Substitutions in a minibinder against a bacterial DUF488 domain-containing protein

The surface that this minibinder covered on its target, a bacterial DUF488 domain-containing protein, consisted largely of loops bearing aromatic, aliphatic and charged side chains, bordered by helices. Every structure and outcome here reflects a prediction model's view of the interface, and none was measured in a lab.

Target sequence: MTDISLRRAYDPPLPQEGRRVLVDRLWPRGISRETLGADLWLKEIAPSDELRHWFGHDPEKWPEFRRRYGAELDANPGPLHELRALIRKGPVTLLYGARDTQHNNAVALRDYLAQ

Starting binder, 94 residues: GYSYEPKILRLRLLSMEENKENDSLEFTFKDEEGEEYYSSVYKREYEDNLEVGETYEVPVIIYEDDDGEYYYELSLSKKEKKRFQKYQEEFRNR

Modelled complex:
């Protein structure tokens, strides 16, 4: 099993989260750099603007979102290589801004990486 | 839905630091009210020569979700500048 944790950017960090990586393209306003505490902002791994706009955090669109985001990741090897290299070094926590903790880009990315 | 708004913000550059993990530059700005704005861009996509301590008119995309949470993207890299131009055109044509 890949050791990848997920954490909402608005929630306080937990102990033993390892490297904290923000995987959204947009920064959550109102959270300072120090408060969020990301070791890396890997915004180039985030879904395209077109896909994010189409998805609109609609749970009914979740299966298609996963499929389309997976296709974007297949075509985007650079940021994936960076993230996989971090995972090989130790625990990684993916940070995301969405309120829906079950249907968001970080969940889809973790599931993609676990294949 | 979602709404994106292209804006020009007057921001003072507080710091510019290199992240060697992925060869990026990390920028921290502050507006006139003290709100911080952060950006991270690959060095290979950064073509300006901004100076710490100086104030700039920075293109920014502001995004408000359905729950009233705000997000943003500063337009400093080549890709971000192109994206801003696209949103600016779309916003003007609404």
């Amino acid at each position: 099993m890949t050791d990848i944790s997920l954490r909402r950017a608005y929630d306080p960090p937990l102990p033993q989260e390892g490297r904290r990586v923000l995987v959204d393209r947009l920064w959550p306003r109102g959270i300072s750099r120090e408060t969020l505490g990301a070791d890396l902002w890997l915004k180039e791994i985030a879904p395209s603007d077109e896909l994010r706009h189409w998805f609109g955090h609609d749970p009914e669109k979740w299966p298609e979102f996963r499929r389309r985001y997976g296709a974007e990741l297949d075509a985007n090897p650079g940021p994936l290589h960076e993230l996989r290299a971090l995972i090989r070094k130790g625990p990684v926590t993916l940070l995301y801004g969405a309120r829906d903790t079950q249907h968001n880009n970080a969940v889809a990315l973790r599931d993609y990486l676990a294949q | 839905g979602y709404s994106y708004e292209p804006k020009i913000l007057r921001l003072r550059l507080l710091s510019m630091e290199e992240n060697k993990e992925n060869d990026s530059l990390e920028f921290t700005f502050k507006d006139e009210e003290g709100e911080e704005y952060y950006s991270s861009v690959y060095k290979r996509e950064y073509e300006d020569n901004l100076e710490v301590g100086e104030t700039y008119e920075v293109p920014v995309i502001i995004y408000e979700d359905d729950d009233g949470e705000y997000y943003y993207e500063l337009s400093l890299s080549k890709k971000e500048k192109k994206r801003f131009q696209k949103y600016q055109e779309e916003f003007r044509n609404r």

Each mutant was compared with the baseline, meaning the best design so far, initially the starting binder. Target residues are marked as such, and all others belong to the binder.

The first mutant was S40A+Y42E+R83E. Strand residue S40 touched target W41 and K43, nearby Y42 lay against target E44 and hydrogen-bonded to target E82, and helix residue R83 rested on target R25. Per the model, binding fell far below the baseline. A40 kept serine's contacts, but E42 lost the hydrogen bond, and the new glutamates sat near target E44 and D49. Repulsion between acids probably contributed, though no substitution was tested alone.

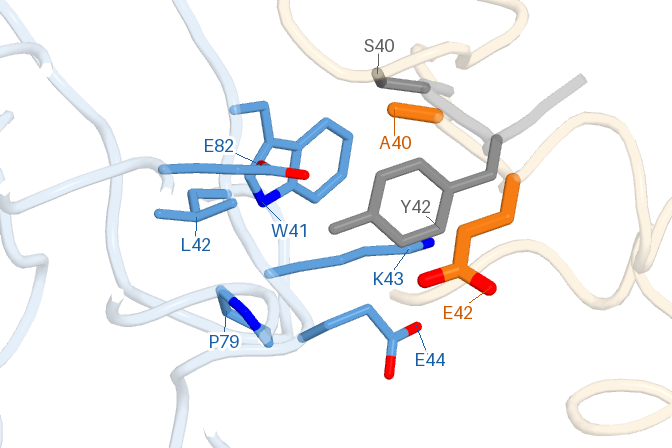
Y42E and S40A near target W41, K43, E44 and E82, with old side chains gray, new ones orange and target residues blue. Throughout, dashed lines are the polar contacts of just the one model drawn; only those that persist from model to model count as bonds in the text.

Y70K changed a strand residue that lay against target R29 and paired with it backbone to backbone. This mutant was expected to bind more avidly and became the baseline. Lysine kept both contacts despite its like charge, while S39 gained a hydrogen bond to target K43. The local contacts did not explain the improvement.

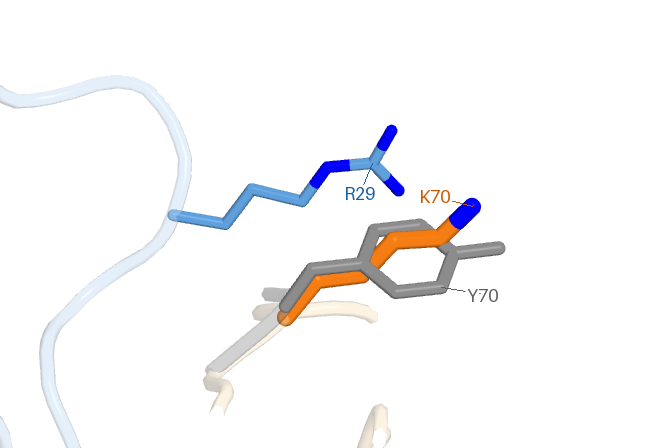
Y70K beside target R29.

K70R replaced that lysine alongside target R29. Predicted binding stayed put, and lysine was kept. Arginine made the same contacts, suggesting that the two basic side chains were interchangeable here.

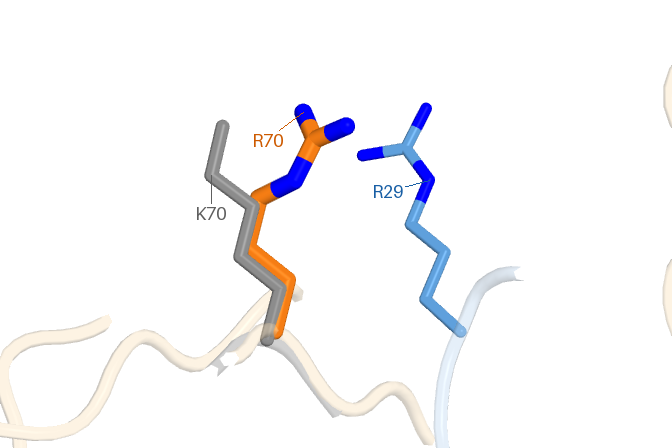
K70R beside target R29.

E21L+E35D+S39G altered loop residue E21, salt-bridged to target R19, and strand residues E35, salt-bridged to target R29, and S39, hydrogen-bonded to target K43. Modelled binding moved upward, and all three were carried forward. L21 nestled against target R19 and D39, D35 had no lasting contact, and G39 grazed target R33 and W41. Leucine's packing may have helped, as may new hydrogen bonds from F27 and T28 to target R33, but the credit could not be divided.

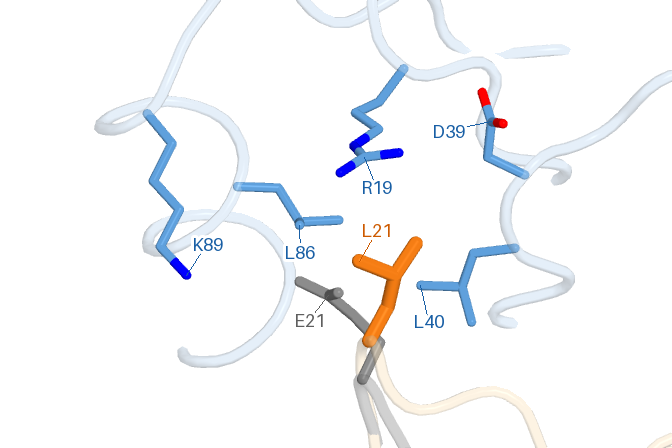
E21L near target R19, D39 and L40.

Y38E replaced a strand tyrosine that covered target W27, S32 and R33 and hydrogen-bonded to that arginine's backbone. The mutant was expected to bind about as avidly as the baseline and was set aside. Glutamate still touched target W27 and formed a salt bridge with target R33, perhaps compensating for the ring.

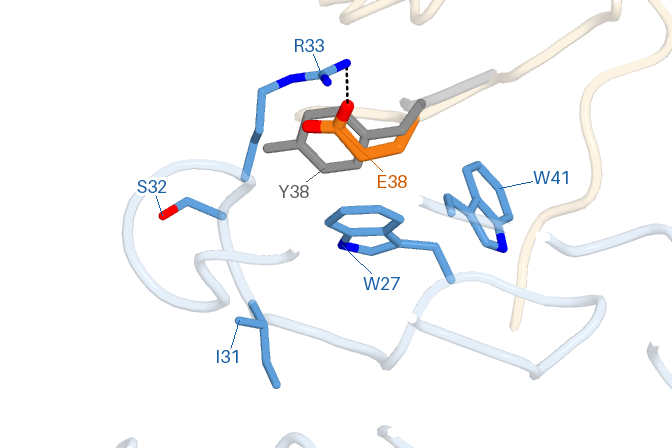
Y38E near target W27, S32 and R33.

In Y2F+K70I+Y87F, the old residues respectively leaned on target H53, brushed target R29 and hydrogen-bonded to target D49. Computed binding held steady, so the baseline stood. F2 had no stable partner, F87 rested on target D49, and I70 paired with the backbone of target R29, an interaction that apparently did not require a basic side chain.

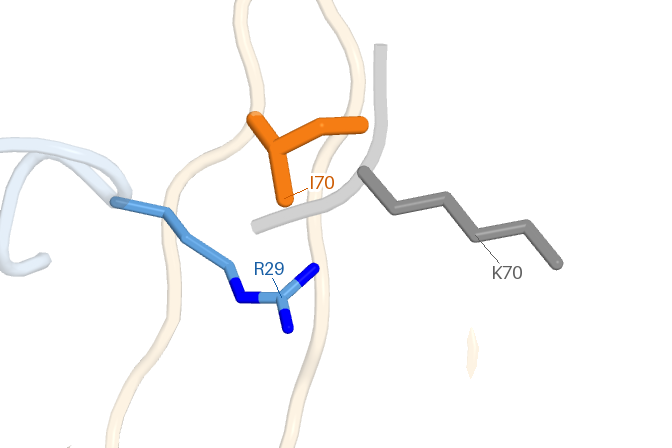
K70I beside target R29.

E69Q neutralized a strand residue salt-bridged to target R29. Per the model, binding moved neither up nor down, and glutamate stayed. Glutamine found no steady contact, suggesting that the bridge contributed little.

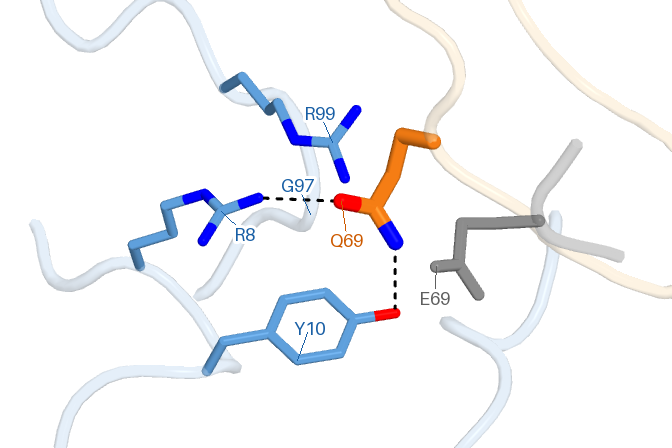
E69Q near target R8, Y10, G97 and R99, with the old binder laid onto the new pose.

Y87R changed the helix tyrosine hydrogen-bonded to target D49. Its predicted affinity was about that of the baseline, which was retained. Arginine formed a salt bridge with the same aspartate while Y63 lost its hydrogen bond there, possibly an even trade.

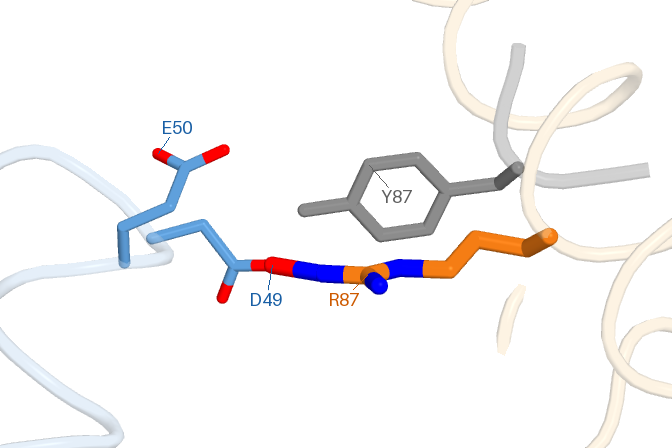
Y87R near target D49 and E50.

K79V replaced a helix lysine salt-bridged to target E44. Predicted binding stayed put, as did the baseline. Valine made no lasting contact. Exposed ion pairs compete with water, which may explain why this one was dispensable.

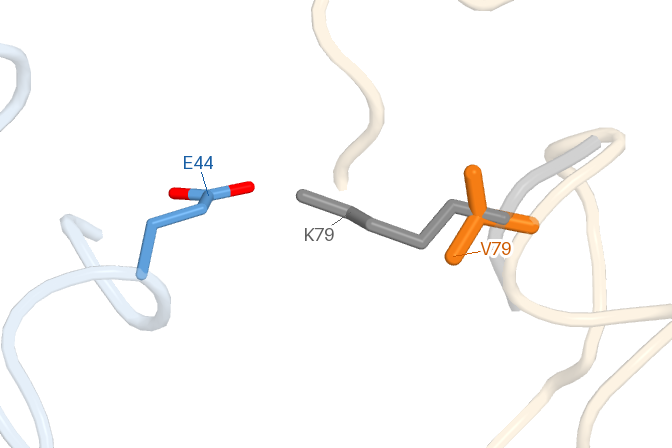
K79V near target E44.

Y71L exchanged a strand tyrosine lying on target L26 and R29. Modelled binding remained level, and tyrosine was kept. Leucine settled against target L26, W27 and P28, so an aliphatic group apparently served this nonpolar patch about as well as a ring.

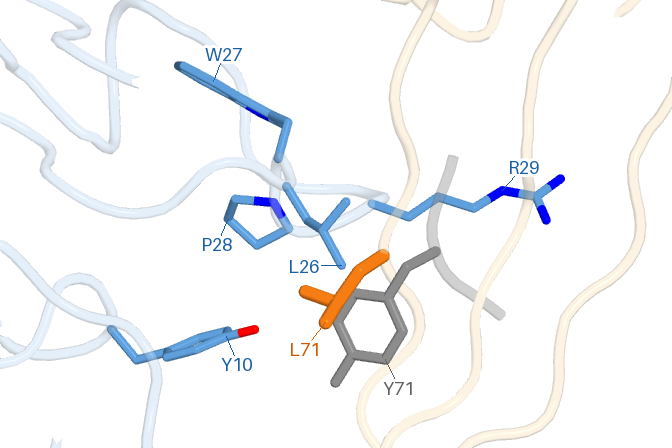
Y71L near target L26, W27, P28 and R29.

E26L+F27I+E80Q altered two strand residues that held target R33, E26 by a salt bridge and F27 through its backbone, along with helix residue E80, salt-bridged to target K43. The mutant was expected to bind as avidly as the baseline and was not adopted. L26 lay against target R33 and W41, I27 disengaged, and Q80 only skimmed target K43. The new packing and a restored bridge from E17 to target R33 may have offset the losses.

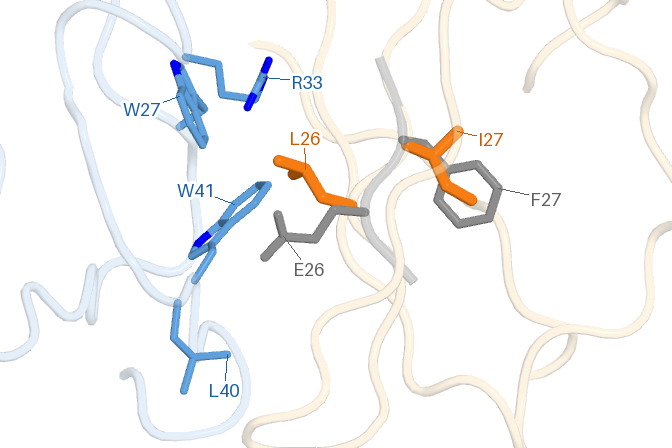
E26L and F27I near target W27, R33 and W41.

E45L removed a loop acid close to the like-charged target E44. Computed binding was essentially unchanged, leaving the baseline in place. Leucine had no steady partner and K79 lost its bridge to target E44, so any relief of repulsion was probably small or cancelled.

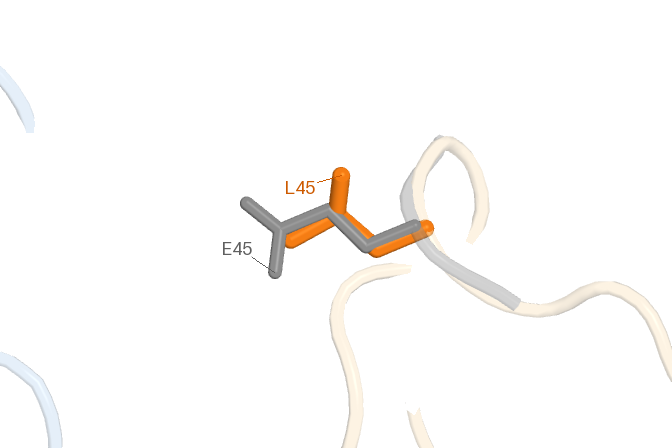
E45L, with no target residue close enough to draw.

N19H changed a strand asparagine hydrogen-bonded to the backbone of target D39. Per the model, binding moved downward, and asparagine stayed. Histidine kept the bond and also touched target L40, but elsewhere E73 lost its bridge to target R25 and Y63 its bond to target D49. The bulkier ring may have shifted the binder, since the local contacts showed no defect.

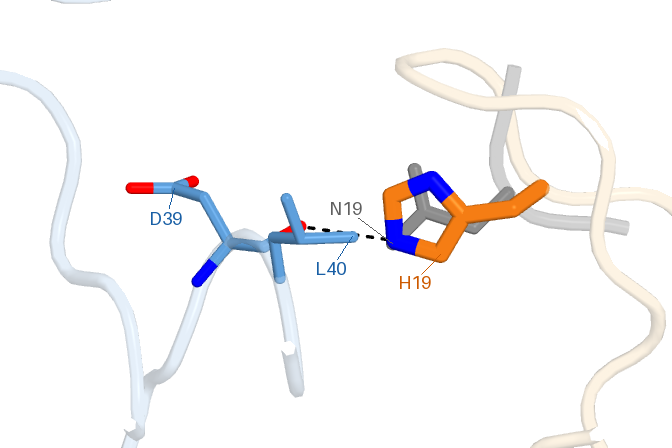
N19H beside target D39 and L40.

I62F enlarged a strand residue that had no steady target contact. The mutant was expected to bind more avidly and became the baseline. Phenylalanine reached target R29, D65 engaged target H57, and E69 switched its salt bridge from target R29 to target R8. Aromatic rings pack well against arginine, a plausible reason for the gain, although the rearrangement may also have mattered.

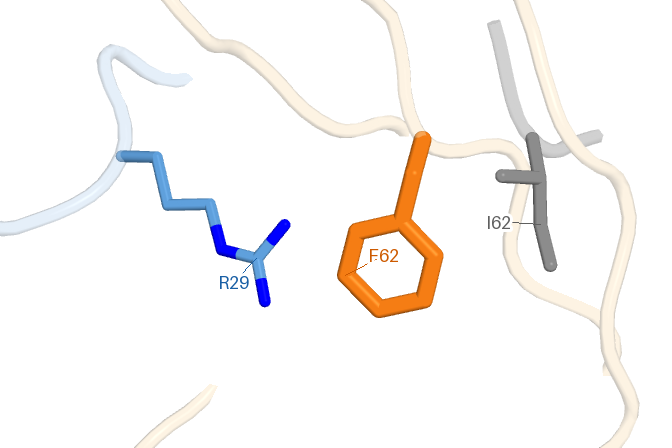
I62F beside target R29.

L21R+N22F+Y38G came next. L21 had touched target R19, D39 and L40, N22 target L40 and E82, and Y38 target W27, S32 and R33. Predicted binding went down sharply, and the mutant was dropped. R21 bridged to target E82 but approached the positive target K89, F22 lay on target L40, L42 and E82, and G38 scarcely reached target W41. N19 and Y42 also lost their hydrogen bonds to the target. Lost packing at position 38 and a displaced loop were both plausible causes.

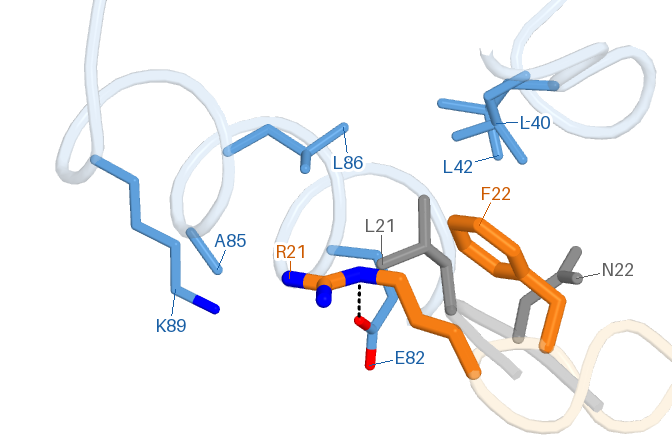
L21R and N22F near target L40, L42, E82 and K89, with the old binder laid onto the new pose.

Y71Q replaced a ring that by then covered target L26, W27, P28 and G97 and hydrogen-bonded to the backbone of target A98. Modelled binding moved neither way, so tyrosine remained. Glutamine still touched target L26 and bonded to the backbone of target W27, perhaps making up for the reduced packing.

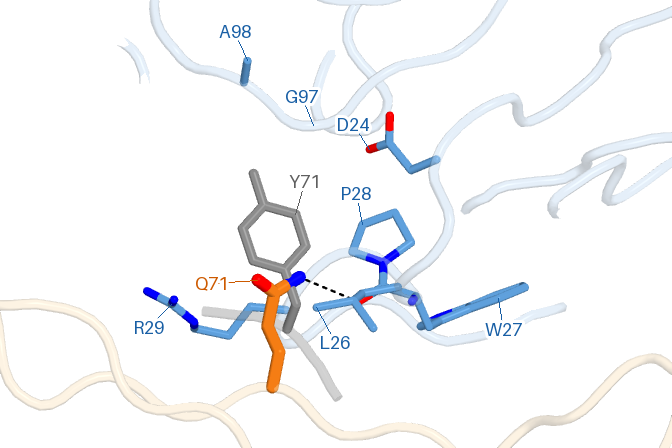
Y71Q near target L26, W27, P28, G97 and A98.

In V41I+R44Y+E69Q, only E69 had steady partners beforehand, bridging to target R8 and R99. The mutant was expected to bind about as avidly as the baseline, which stood. I41 and Y44 remained unengaged, while Q69 hydrogen-bonded to target R8 and Y10. Neutral bonds apparently could stand in for the ion pairs.

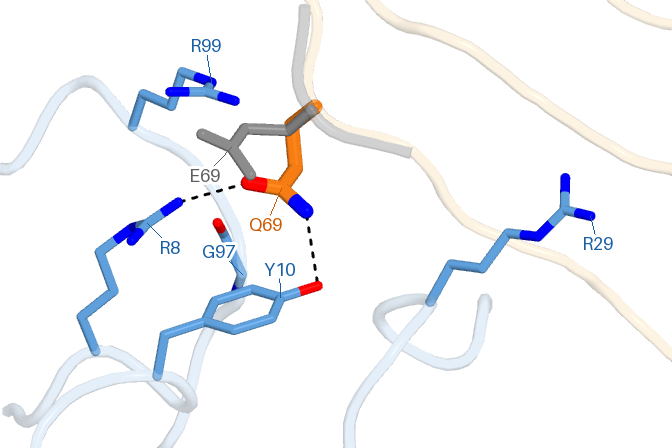
E69Q near target R8, Y10, R29 and R99.

S3Y+V41I+E69Q changed the same bridging glutamate together with two strand residues lacking steady contacts. Predicted binding stayed put, and nothing was carried forward. Q69 again bonded to target R8 and Y10, while Y3 and I41 found no partners, which likely limited their effect.

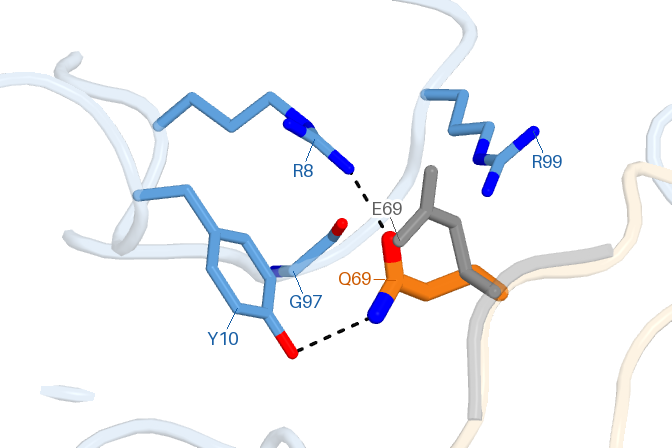
E69Q near target R8, Y10, G97 and R99.

K70Y restored the original tyrosine where lysine lay against target R29 and paired with its backbone. Per the model, binding remained level, and lysine stayed. Tyrosine made the same contacts, so lysine's earlier advantage seemed to depend on the surrounding design.

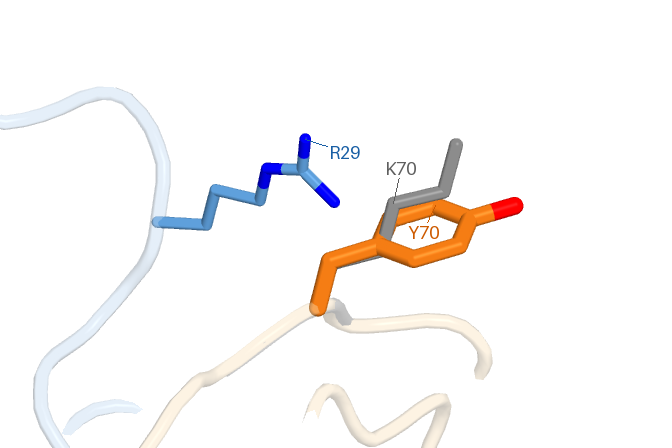
K70Y beside target R29.

The best design overall carried E21L+E35D+S39G+I62F+Y70K. It was predicted to bind far better than the start, with a confidently modelled interface.

Final binder: GYSYEPKILRLRLLSMEENKLNDSLEFTFKDEEGDEYYGSVYKREYEDNLEVGETYEVPVIFYEDDDGEKYYELSLSKKEKKRFQKYQEEFRNR

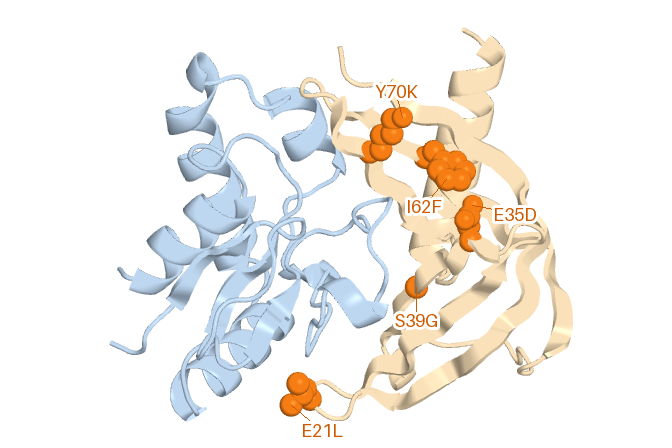
The final complex, with the target pale blue, the binder pale orange and side chains that differ from the start as orange spheres.

Against this target, the predictions favored a binder whose positions 70 and 72 paired with the backbone of target R29 and W27, with an aromatic at 62 reaching target R29. Side chains along the pairing strand were negotiable: 69 accepted glutamine, 70 accepted basic, aliphatic or aromatic residues depending on context, and 71 accepted leucine or glutamine. At the patch around target D39 and L40, the favored design had leucine at 21 and asparagines at 19 and 22, although only 19 was tested alone. It also kept a side chain at 38 able to engage target W27 and R33, and a tyrosine at 42 bonded to target E82.

Adding or removing a salt bridge from the binder's helix made little predicted difference. The predictions favored avoiding histidine at 19 and, on evidence from combined substitutions only, acids at 42 and 83 facing target E44 and D49, or arginine at 21 and phenylalanine at 22 together with glycine at 38.